# Reshaping a minibinder for RdgC, swap by swap

The target is recombination-associated protein RdgC from Desulfomicrobiaceae: MGFLAGSMSLTRFRLVEDTVEPTVLAEAAERLRRYAFRDIDNTAEERSFGWVAFGNMLDTSFENEPVDLGDYLVFALRLDTRRVPAAVFKKHVAVAMGQALAAAKAEGKKFLSKDEKLEIRERVALALRARFLPIPAIFQVVWNVRRHHVYLASVHPKVIDLFHEMFTQTFGLHLEPMDPYFSARAFLDVAELSLLDDHAPTIFTPGVV

The starting binder has 72 residues: VKFDFSDFPGINRKEIIFFYLIFLDDVSDMDPDEKEDELERFLRILLRYVSSSSSNPEDDADRLYEFLRSLL

Predicted structure:
Amino acid sequence: MGFLAGSMSLTRFRLVEDTVEPTVLAEAAERLRRYAFRDIDNTAEERSFGWVAFGNMLDTSFENEPVDLGDYLVFALRLDTRRVPAAVFKKHVAVAMGQALAAAKAEGKKFLSKDEKLEIRERVALALRARFLPIPAIFQVVWNVRRHHVYLASVHPKVIDLFHEMFTQTFGLHLEPMDPYFSARAFLDVAELSLLDDHAPTIFTPGVV
Amino acid sequence: VKFDFSDFPGINRKEIIFFYLIFLDDVSDMDPDEKEDELERFLRILLRYVSSSSSNPEDDADRLYEFLRSLL
């Protein structure tokens, strides 16, 4: 609604380390490139993740926009996931089961064994996975290098865990979560933020709802 | 004060909100003089970002500056 009416789901971290070697910061783009996102559109893999540019999920080179904005490093975590809708899976299993049962009856069998049914389900799952394109999800990151604060645009536990591991692999640095009230305020939409006004200055006040 | 993102086609609303939230967090423990200094620094960072992604960076930067200043 208002100019900042949208909610932003984010998690705030602090670096465990008291200091960061200047070479880590100077080679940030090279380090991100080392663990850059790799596309799986033409594979059978269920998911892929890696770093992409802050403003362009297709940029894994980090040469088309700066990572270093002075006091901030900016980039994003991309996660692509293939998902077969449950109804589609159920349909295809039912078709495959019917065909297998008909074939078994033609050979004098009465029914399919438990192992045969499991094999059919596994075959259908594999075949369907290859026919669905991955769905990209992008989680932007801002690192305030002066204050040792790192912000991730997600509050989902699985994304946070992946981000934490990737960050450590990339930079050799460790994150710890910060103030829960900040995460709750940034995660809550405008109506919920008004419920927290008594605890902190609210910068999201007002006109958001 | 309202900021109409449709007037700034080269600026992603989610990204501006993200940067703004981080700025507000960064200055939350500062006195007024420090906040003013940090606003100037923050705006320069945003201008560098906008310039790399905007088709009309000078105009976008001026409007973004006025918007952010009005929030302080």

The binder's first helix lies across a target sheet bearing Val142 and Tyr151, flanked by Met8, Phe54 and Arg147. Its second helix faces the target's loop around Leu69 and Asp71.

Nothing here is measured: structures and binding effects all come from a model. Each variant is built on, and compared with, the best design so far, called the reference.

## Isoleucine 22 to valine

Problem: The binder's Ile22, in the first helix, rests on target Val142 and Tyr151. Does valine make the binder stickier?

Solution: Yes, it is predicted to be stickier, and becomes the reference. Valine keeps both contacts and adds target Tyr72, as does binder Phe19. The smaller side chain may let the helix settle more snugly.

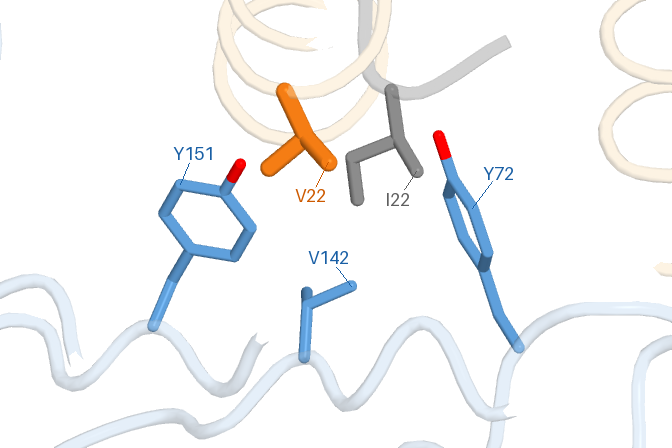
Isoleucine 22 to valine, old side chain gray and new orange, with target Tyr72, Val142 and Tyr151 in blue. Throughout, dashed lines are the polar contacts of just the one model drawn; a bond that most other predictions lack is treated as absent in the text.

## Phenylalanine 19 to leucine, aspartate 26 to glutamate, glutamate 38 to glutamine

Problem: Binder Phe19 fills the target's hydrophobic patch around Phe54. Asp26 bonds to target Asn144, Tyr151 and Arg147, and second-helix Glu38 pairs with target Arg146. Should this variant keep, gain or lose binding?

Solution: It is likely to gain binding, and all three swaps carry forward. Leu19 covers less and Gln38 gives up the salt bridge, but Glu26 adds hydrogen bonds to target His149 and the Arg147 backbone. Its longer reach may help, though no swap is tested alone.

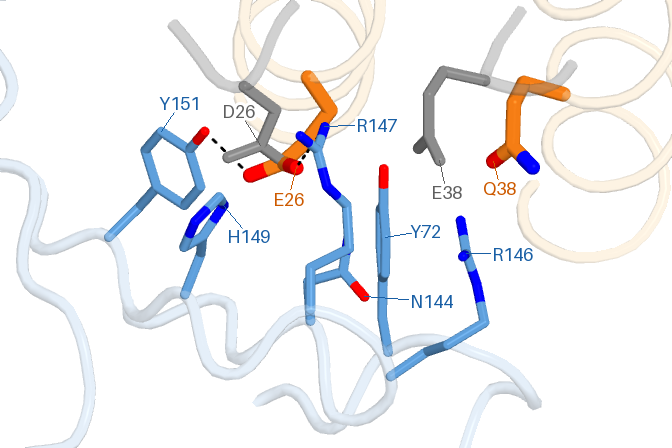
Aspartate 26 to glutamate and glutamate 38 to glutamine, with target Arg146, Arg147 and His149.

## Phenylalanine 18 to tryptophan, tyrosine 20 to phenylalanine, glutamate 26 to phenylalanine

Problem: Binder Phe18 nestles among target Met8, Leu10 and Val142, Tyr20 touches target Leu188, and Glu26 holds its polar network. Would you expect these swaps to destabilise the complex?

Solution: Yes, severely: the model finds no convincing binding arrangement. Tryptophan may crowd the pocket, and phenylalanine cannot replace glutamate's side-chain bonds.

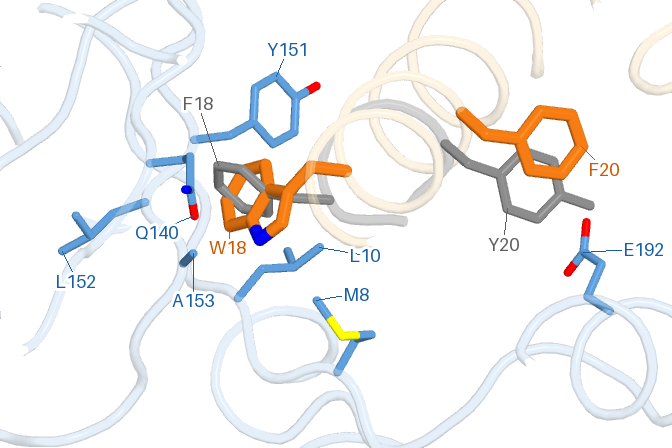
Phenylalanine 18 to tryptophan and tyrosine 20 to phenylalanine, with target Met8, Leu10 and Tyr151.

## Lysine 35 to glutamine, glutamine 38 to alanine, arginine 48 to glutamine

Problem: In the binder's second helix, Lys35 has no lasting partner, Gln38 grazes target Arg146, and Arg48 touches target Leu69 and bonds to the Asp68 backbone. Help, hindrance or neither?

Solution: A predicted hindrance. Gln48 keeps Leu69 but drops the hydrogen bond, while the other two make no stable contact. The cost cannot be assigned to one swap.

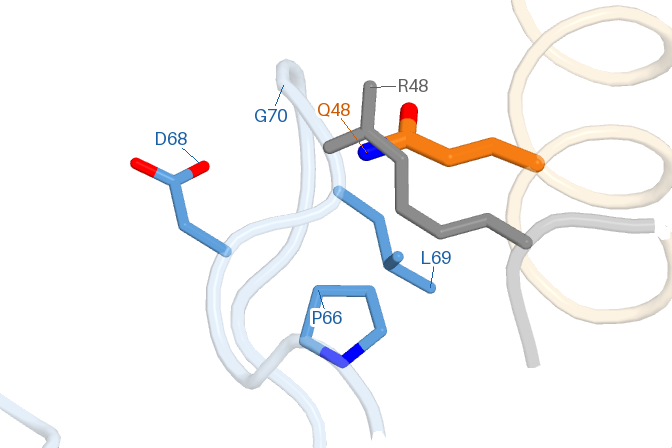
Arginine 48 to glutamine, with target Asp68 and Leu69.

## Tyrosine 49 to aspartate

Problem: Binder Tyr49, in the second helix, leans on target Phe54 and Leu69. What is aspartate likely to do to binding?

Solution: Likely diminish it sharply. Both contacts vanish and a negative charge lands near target Glu65, probably replacing hydrophobic cover with repulsion.

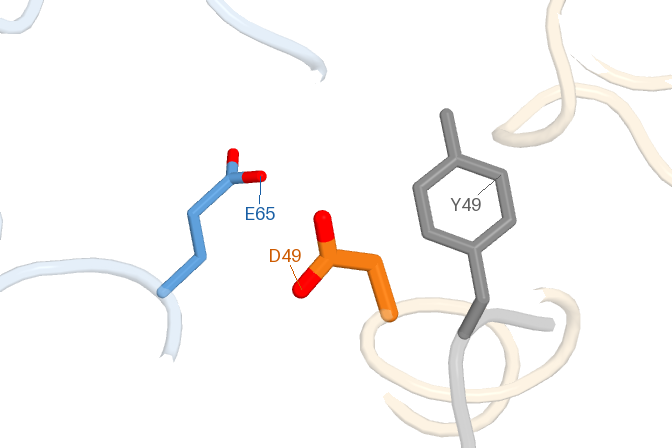
Tyrosine 49 to aspartate near target Glu65, with the old binder laid onto the new pose.

## Glutamate 15 to leucine, isoleucine 45 to valine, arginine 48 to glutamine

Problem: Binder Glu15 touches target Phe54 and Gly55, Ile45 meets target Leu69 and Tyr72, and Arg48 bonds to the target backbone. Does this variant give RdgC a stronger partner?

Solution: No, an equivalent one is predicted, so the reference stays. Leu15 reaches target Leu69 and Val74, while Val45 and Gln48 keep the old contacts. Packing lost elsewhere may offset any gain.

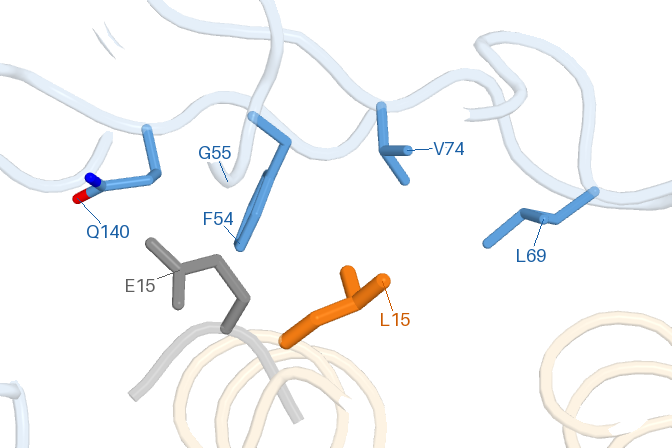
Glutamate 15 to leucine, with target Phe54, Leu69 and Val74.

## Phenylalanine 23 to methionine, isoleucine 45 to tryptophan, leucine 71 to aspartate

Problem: Binder Phe23 skims target Tyr72, Ile45 sits against Leu69 and Tyr72, and third-helix Leu71 has no regular target contact. Do these swaps make the binder stickier?

Solution: No, it is modelled as less sticky. Trp45 trades Tyr72 for target Val74, Met23 loses touch, and Asp71 only brushes the target. Tryptophan's bulk is one possible cause.

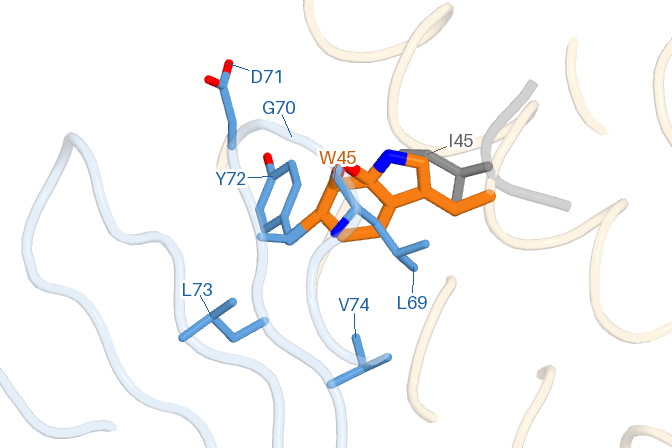
Isoleucine 45 to tryptophan, with target Leu69, Tyr72 and Val74.

## Leucine 19 to tyrosine

Problem: Binder Leu19 contacts target Phe54, Tyr72 and Val142. Is the tyrosine variant expected to keep, gain or lose binding?

Solution: It is likely to lose a great deal. Tyrosine keeps Phe54 and Val142 but not Tyr72. Phenylalanine fitted here earlier, so the hydroxyl may be what this greasy patch rejects.

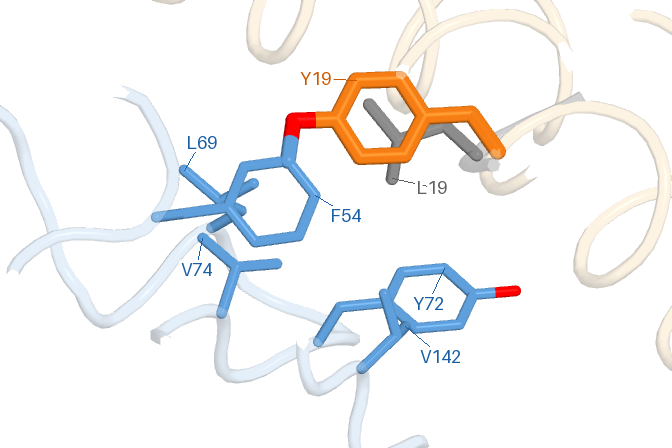
Leucine 19 to tyrosine, with target Phe54, Tyr72 and Val142.

## Phenylalanine 23 to isoleucine

Problem: Binder Phe23, in the first helix, only just reaches target Tyr72. Would isoleucine destabilise the complex?

Solution: Yes, the complex is likely destabilised. Isoleucine grazes Tyr72 too, so its own contacts do not explain the result.

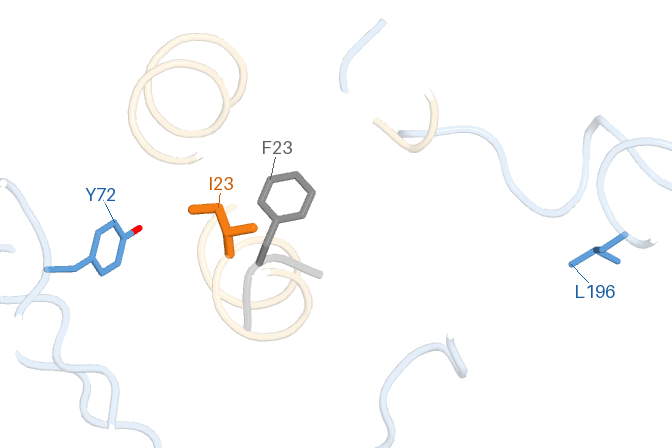
Phenylalanine 23 to isoleucine, with target Tyr72 and Leu196.

## Aspartate 4 to isoleucine, leucine 21 to phenylalanine, leucine 71 to methionine

Problem: The binder's loop residue Asp4 touches target Gly2, Leu21 meets target Met8 and Ala184, and Leu71 stays clear. What is the verdict: help, hindrance or neither?

Solution: Neither, by prediction. Phe21 retains Met8, while Ile4 and Met71 have no settled partner. The lost contacts seem dispensable.

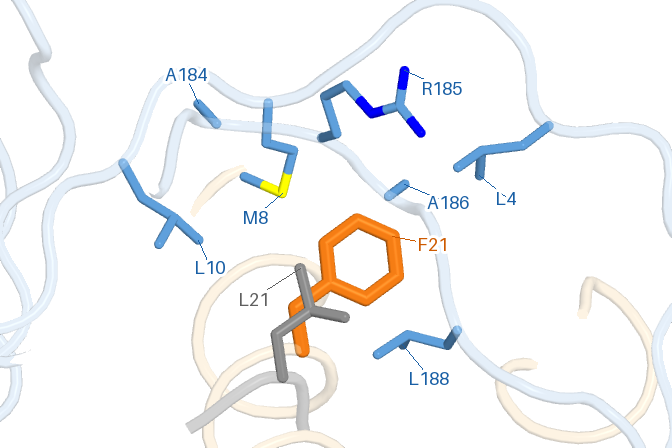
Leucine 21 to phenylalanine, with target Met8 and Ala184.

## Glutamate 15 to glutamine, leucine 21 to proline, leucine 39 to phenylalanine

Problem: Binder Glu15 lies against target Phe54 and Gly55, Leu21 against target Met8 and Ala184, and Leu39 off the interface. What are these swaps likely to do to binding?

Solution: Likely diminish it greatly. Gln15 bonds to target Glu65, Pro21 touches target Met8 and Phe204, and Phe39 stays apart. Proline is the natural suspect, since it disrupts helical backbone bonding.

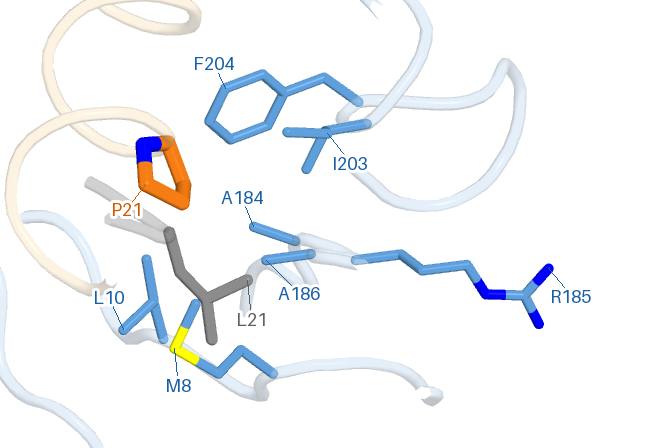
Leucine 21 to proline, with target Met8 and Phe204.

## Leucine 24 to phenylalanine

Problem: Binder Leu24, in the first helix, has no consistent target contact. Does phenylalanine make a stronger partner?

Solution: No, a weaker one is predicted. The ring finds no partner either, and although the binder shifts, the cause is unclear.

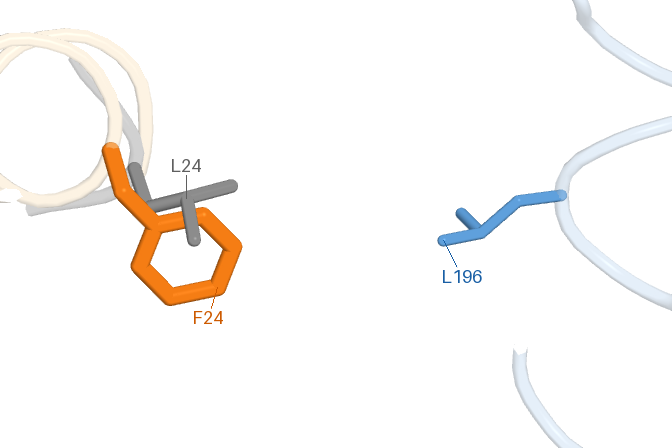
Leucine 24 to phenylalanine, with target Leu196.

## Glutamine 38 to lysine

Problem: Binder Gln38 sits just within reach of target Arg146. Does lysine make the binder stickier?

Solution: No, less sticky in the model. Lysine makes no lasting contact, and binder Met30 leaves target Arg147. Positive charge may be unwelcome near these arginines.

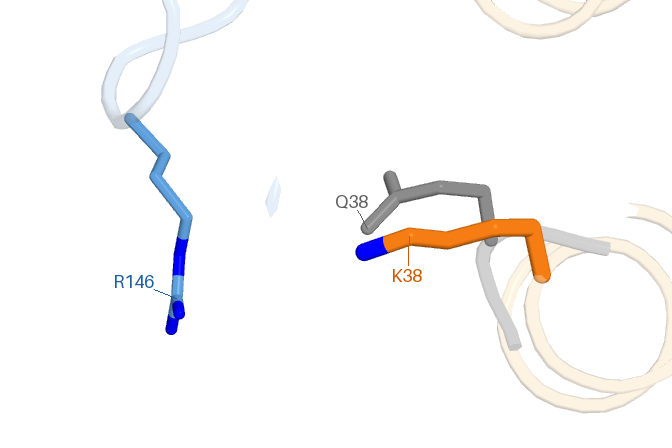
Glutamine 38 to lysine, with target Arg146.

## Glutamate 26 to asparagine, lysine 35 to glutamate, arginine 48 to glutamate

Problem: Binder Glu26 pairs with target Arg147, Lys35 is unengaged, and Arg48 bonds to the backbone of target Asp68. Will this variant keep, gain or lose binding?

Solution: It is likely to lose heavily, with no reliable placement on the target. Asparagine cannot form the salt bridge, and Glu48 could repel the acidic loop.

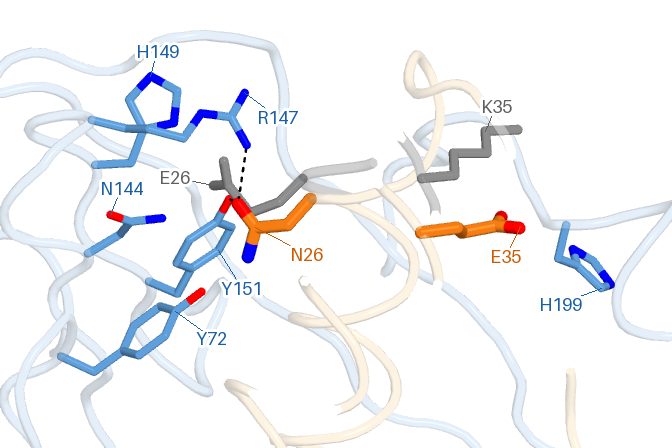
Glutamate 26 to asparagine and lysine 35 to glutamate, with target Asn144, Arg147 and His149.

## Arginine 41 to serine

Problem: Binder Arg41, in the second helix, forms a salt bridge with target Asp71 but lies near target Arg146. Would serine destabilise the complex?

Solution: No, stability likely stays the same. Serine hydrogen-bonds to Asp71, and removing the repulsion may balance the lost attraction.

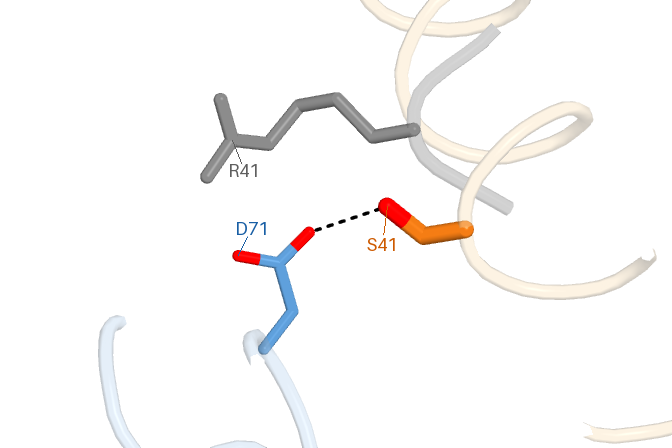
Arginine 41 to serine, with target Asp71.

## Leucine 19 to glutamine, glutamate 26 to tyrosine, arginine 41 to lysine

Problem: Binder Leu19 covers the target's Phe54 patch, Glu26 pairs with target Arg147, and Arg41 with target Asp71. Help, hindrance or neither?

Solution: A major predicted hindrance, leaving no trustworthy complex. Polarity at 19 and the missing acid at 26 are both plausible causes.

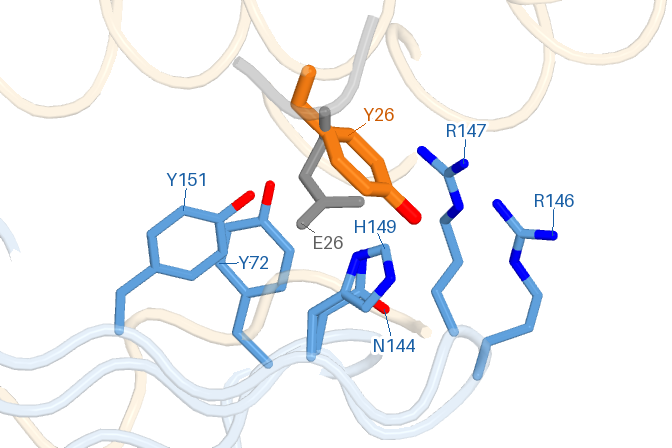
Glutamate 26 to tyrosine near target Arg147 and His149, with the variant laid onto the earlier design's pose.

## Isoleucine 45 to alanine

Problem: Binder Ile45 rests on target Leu69 and Tyr72. What is alanine likely to do to binding?

Solution: Likely nothing. Alanine reaches both residues, suggesting that a small side chain suffices.

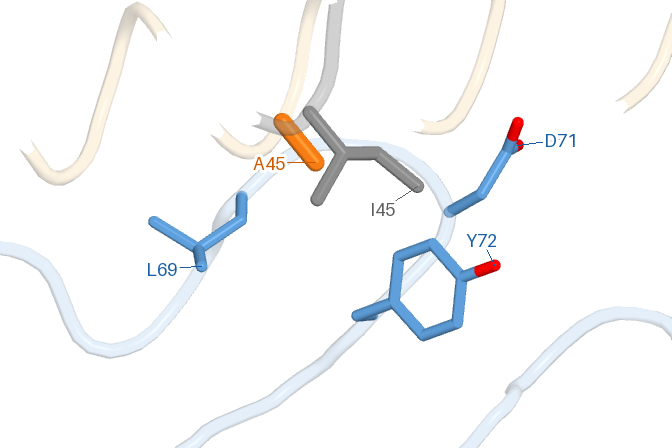
Isoleucine 45 to alanine, with target Leu69 and Tyr72.

## Asparagine 12 to alanine, arginine 41 to glutamine, leucine 71 to lysine

Problem: The binder's loop residue Asn12 brushes target Gly55, Arg41 sits between target Asp71 and Arg146, and Leu71 is unpartnered. Does this variant give RdgC a stronger partner?

Solution: Yes, a stronger one is predicted, and it becomes the reference. Gln41 bonds to both the side chain and backbone of target Asp71, plausibly gripping without repelling Arg146. Ala12 grazes target Leu4 and Lys71 stays clear, but no swap can take sole credit.

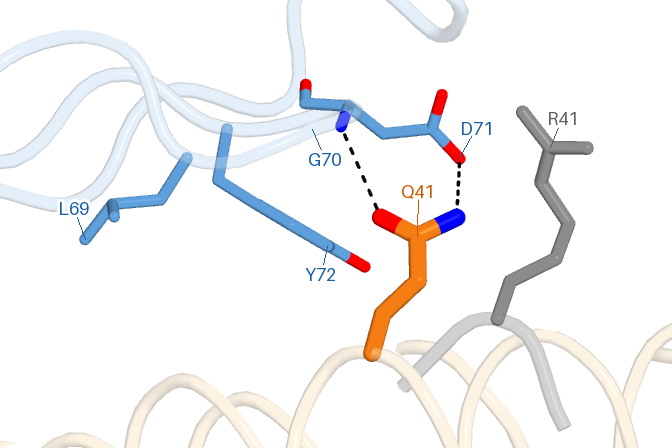
Arginine 41 to glutamine, with target Asp71 and Tyr72.

## What RdgC wants from a binder

That last variant is the best overall, predicted to bind far better than the start: VKFDFSDFPGIARKEIIFLYLVFLDEVSDMDPDEKEDQLEQFLRILLRYVSSSSSNPEDDADRLYEFLRSKL

It carries Ala12, Leu19, Val22, Glu26, Gln38, Gln41 and Lys71.

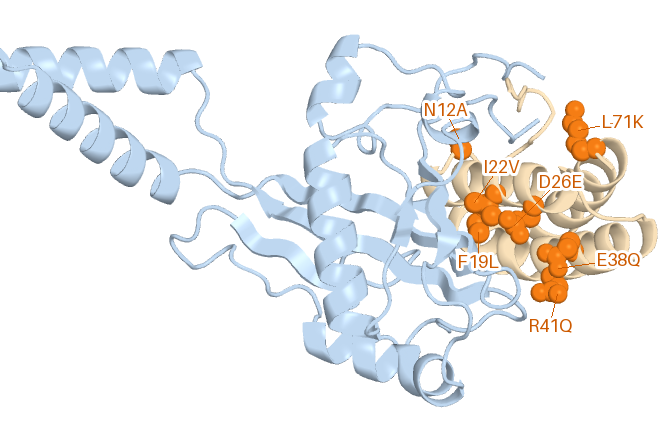
The final complex, target pale blue and binder pale orange, with changed side chains as orange spheres.

The predictions favor a hydrophobic centre on the binder: Phe18 in the pocket by target Met8 and Leu10, Leu19 and Tyr49 on target Phe54, and compact Val22 over target Val142 and Tyr151. Beside it they favor acids, with binder Asp25 facing target Arg12, and Glu26 and Asp29 facing target Arg147. Neutral glutamines at binder positions 38 and 41 suit the target's Asp71 and Tyr72, while position 45 can be small.

The modelled losses argue against polar groups at binder position 19, aspartate at 49, lysine at 38, isoleucine at 23 and phenylalanine at 24. Removing the acid at 26, proline at 21 and tryptophan at 18 or 45 also look risky, though each is tried only alongside other swaps.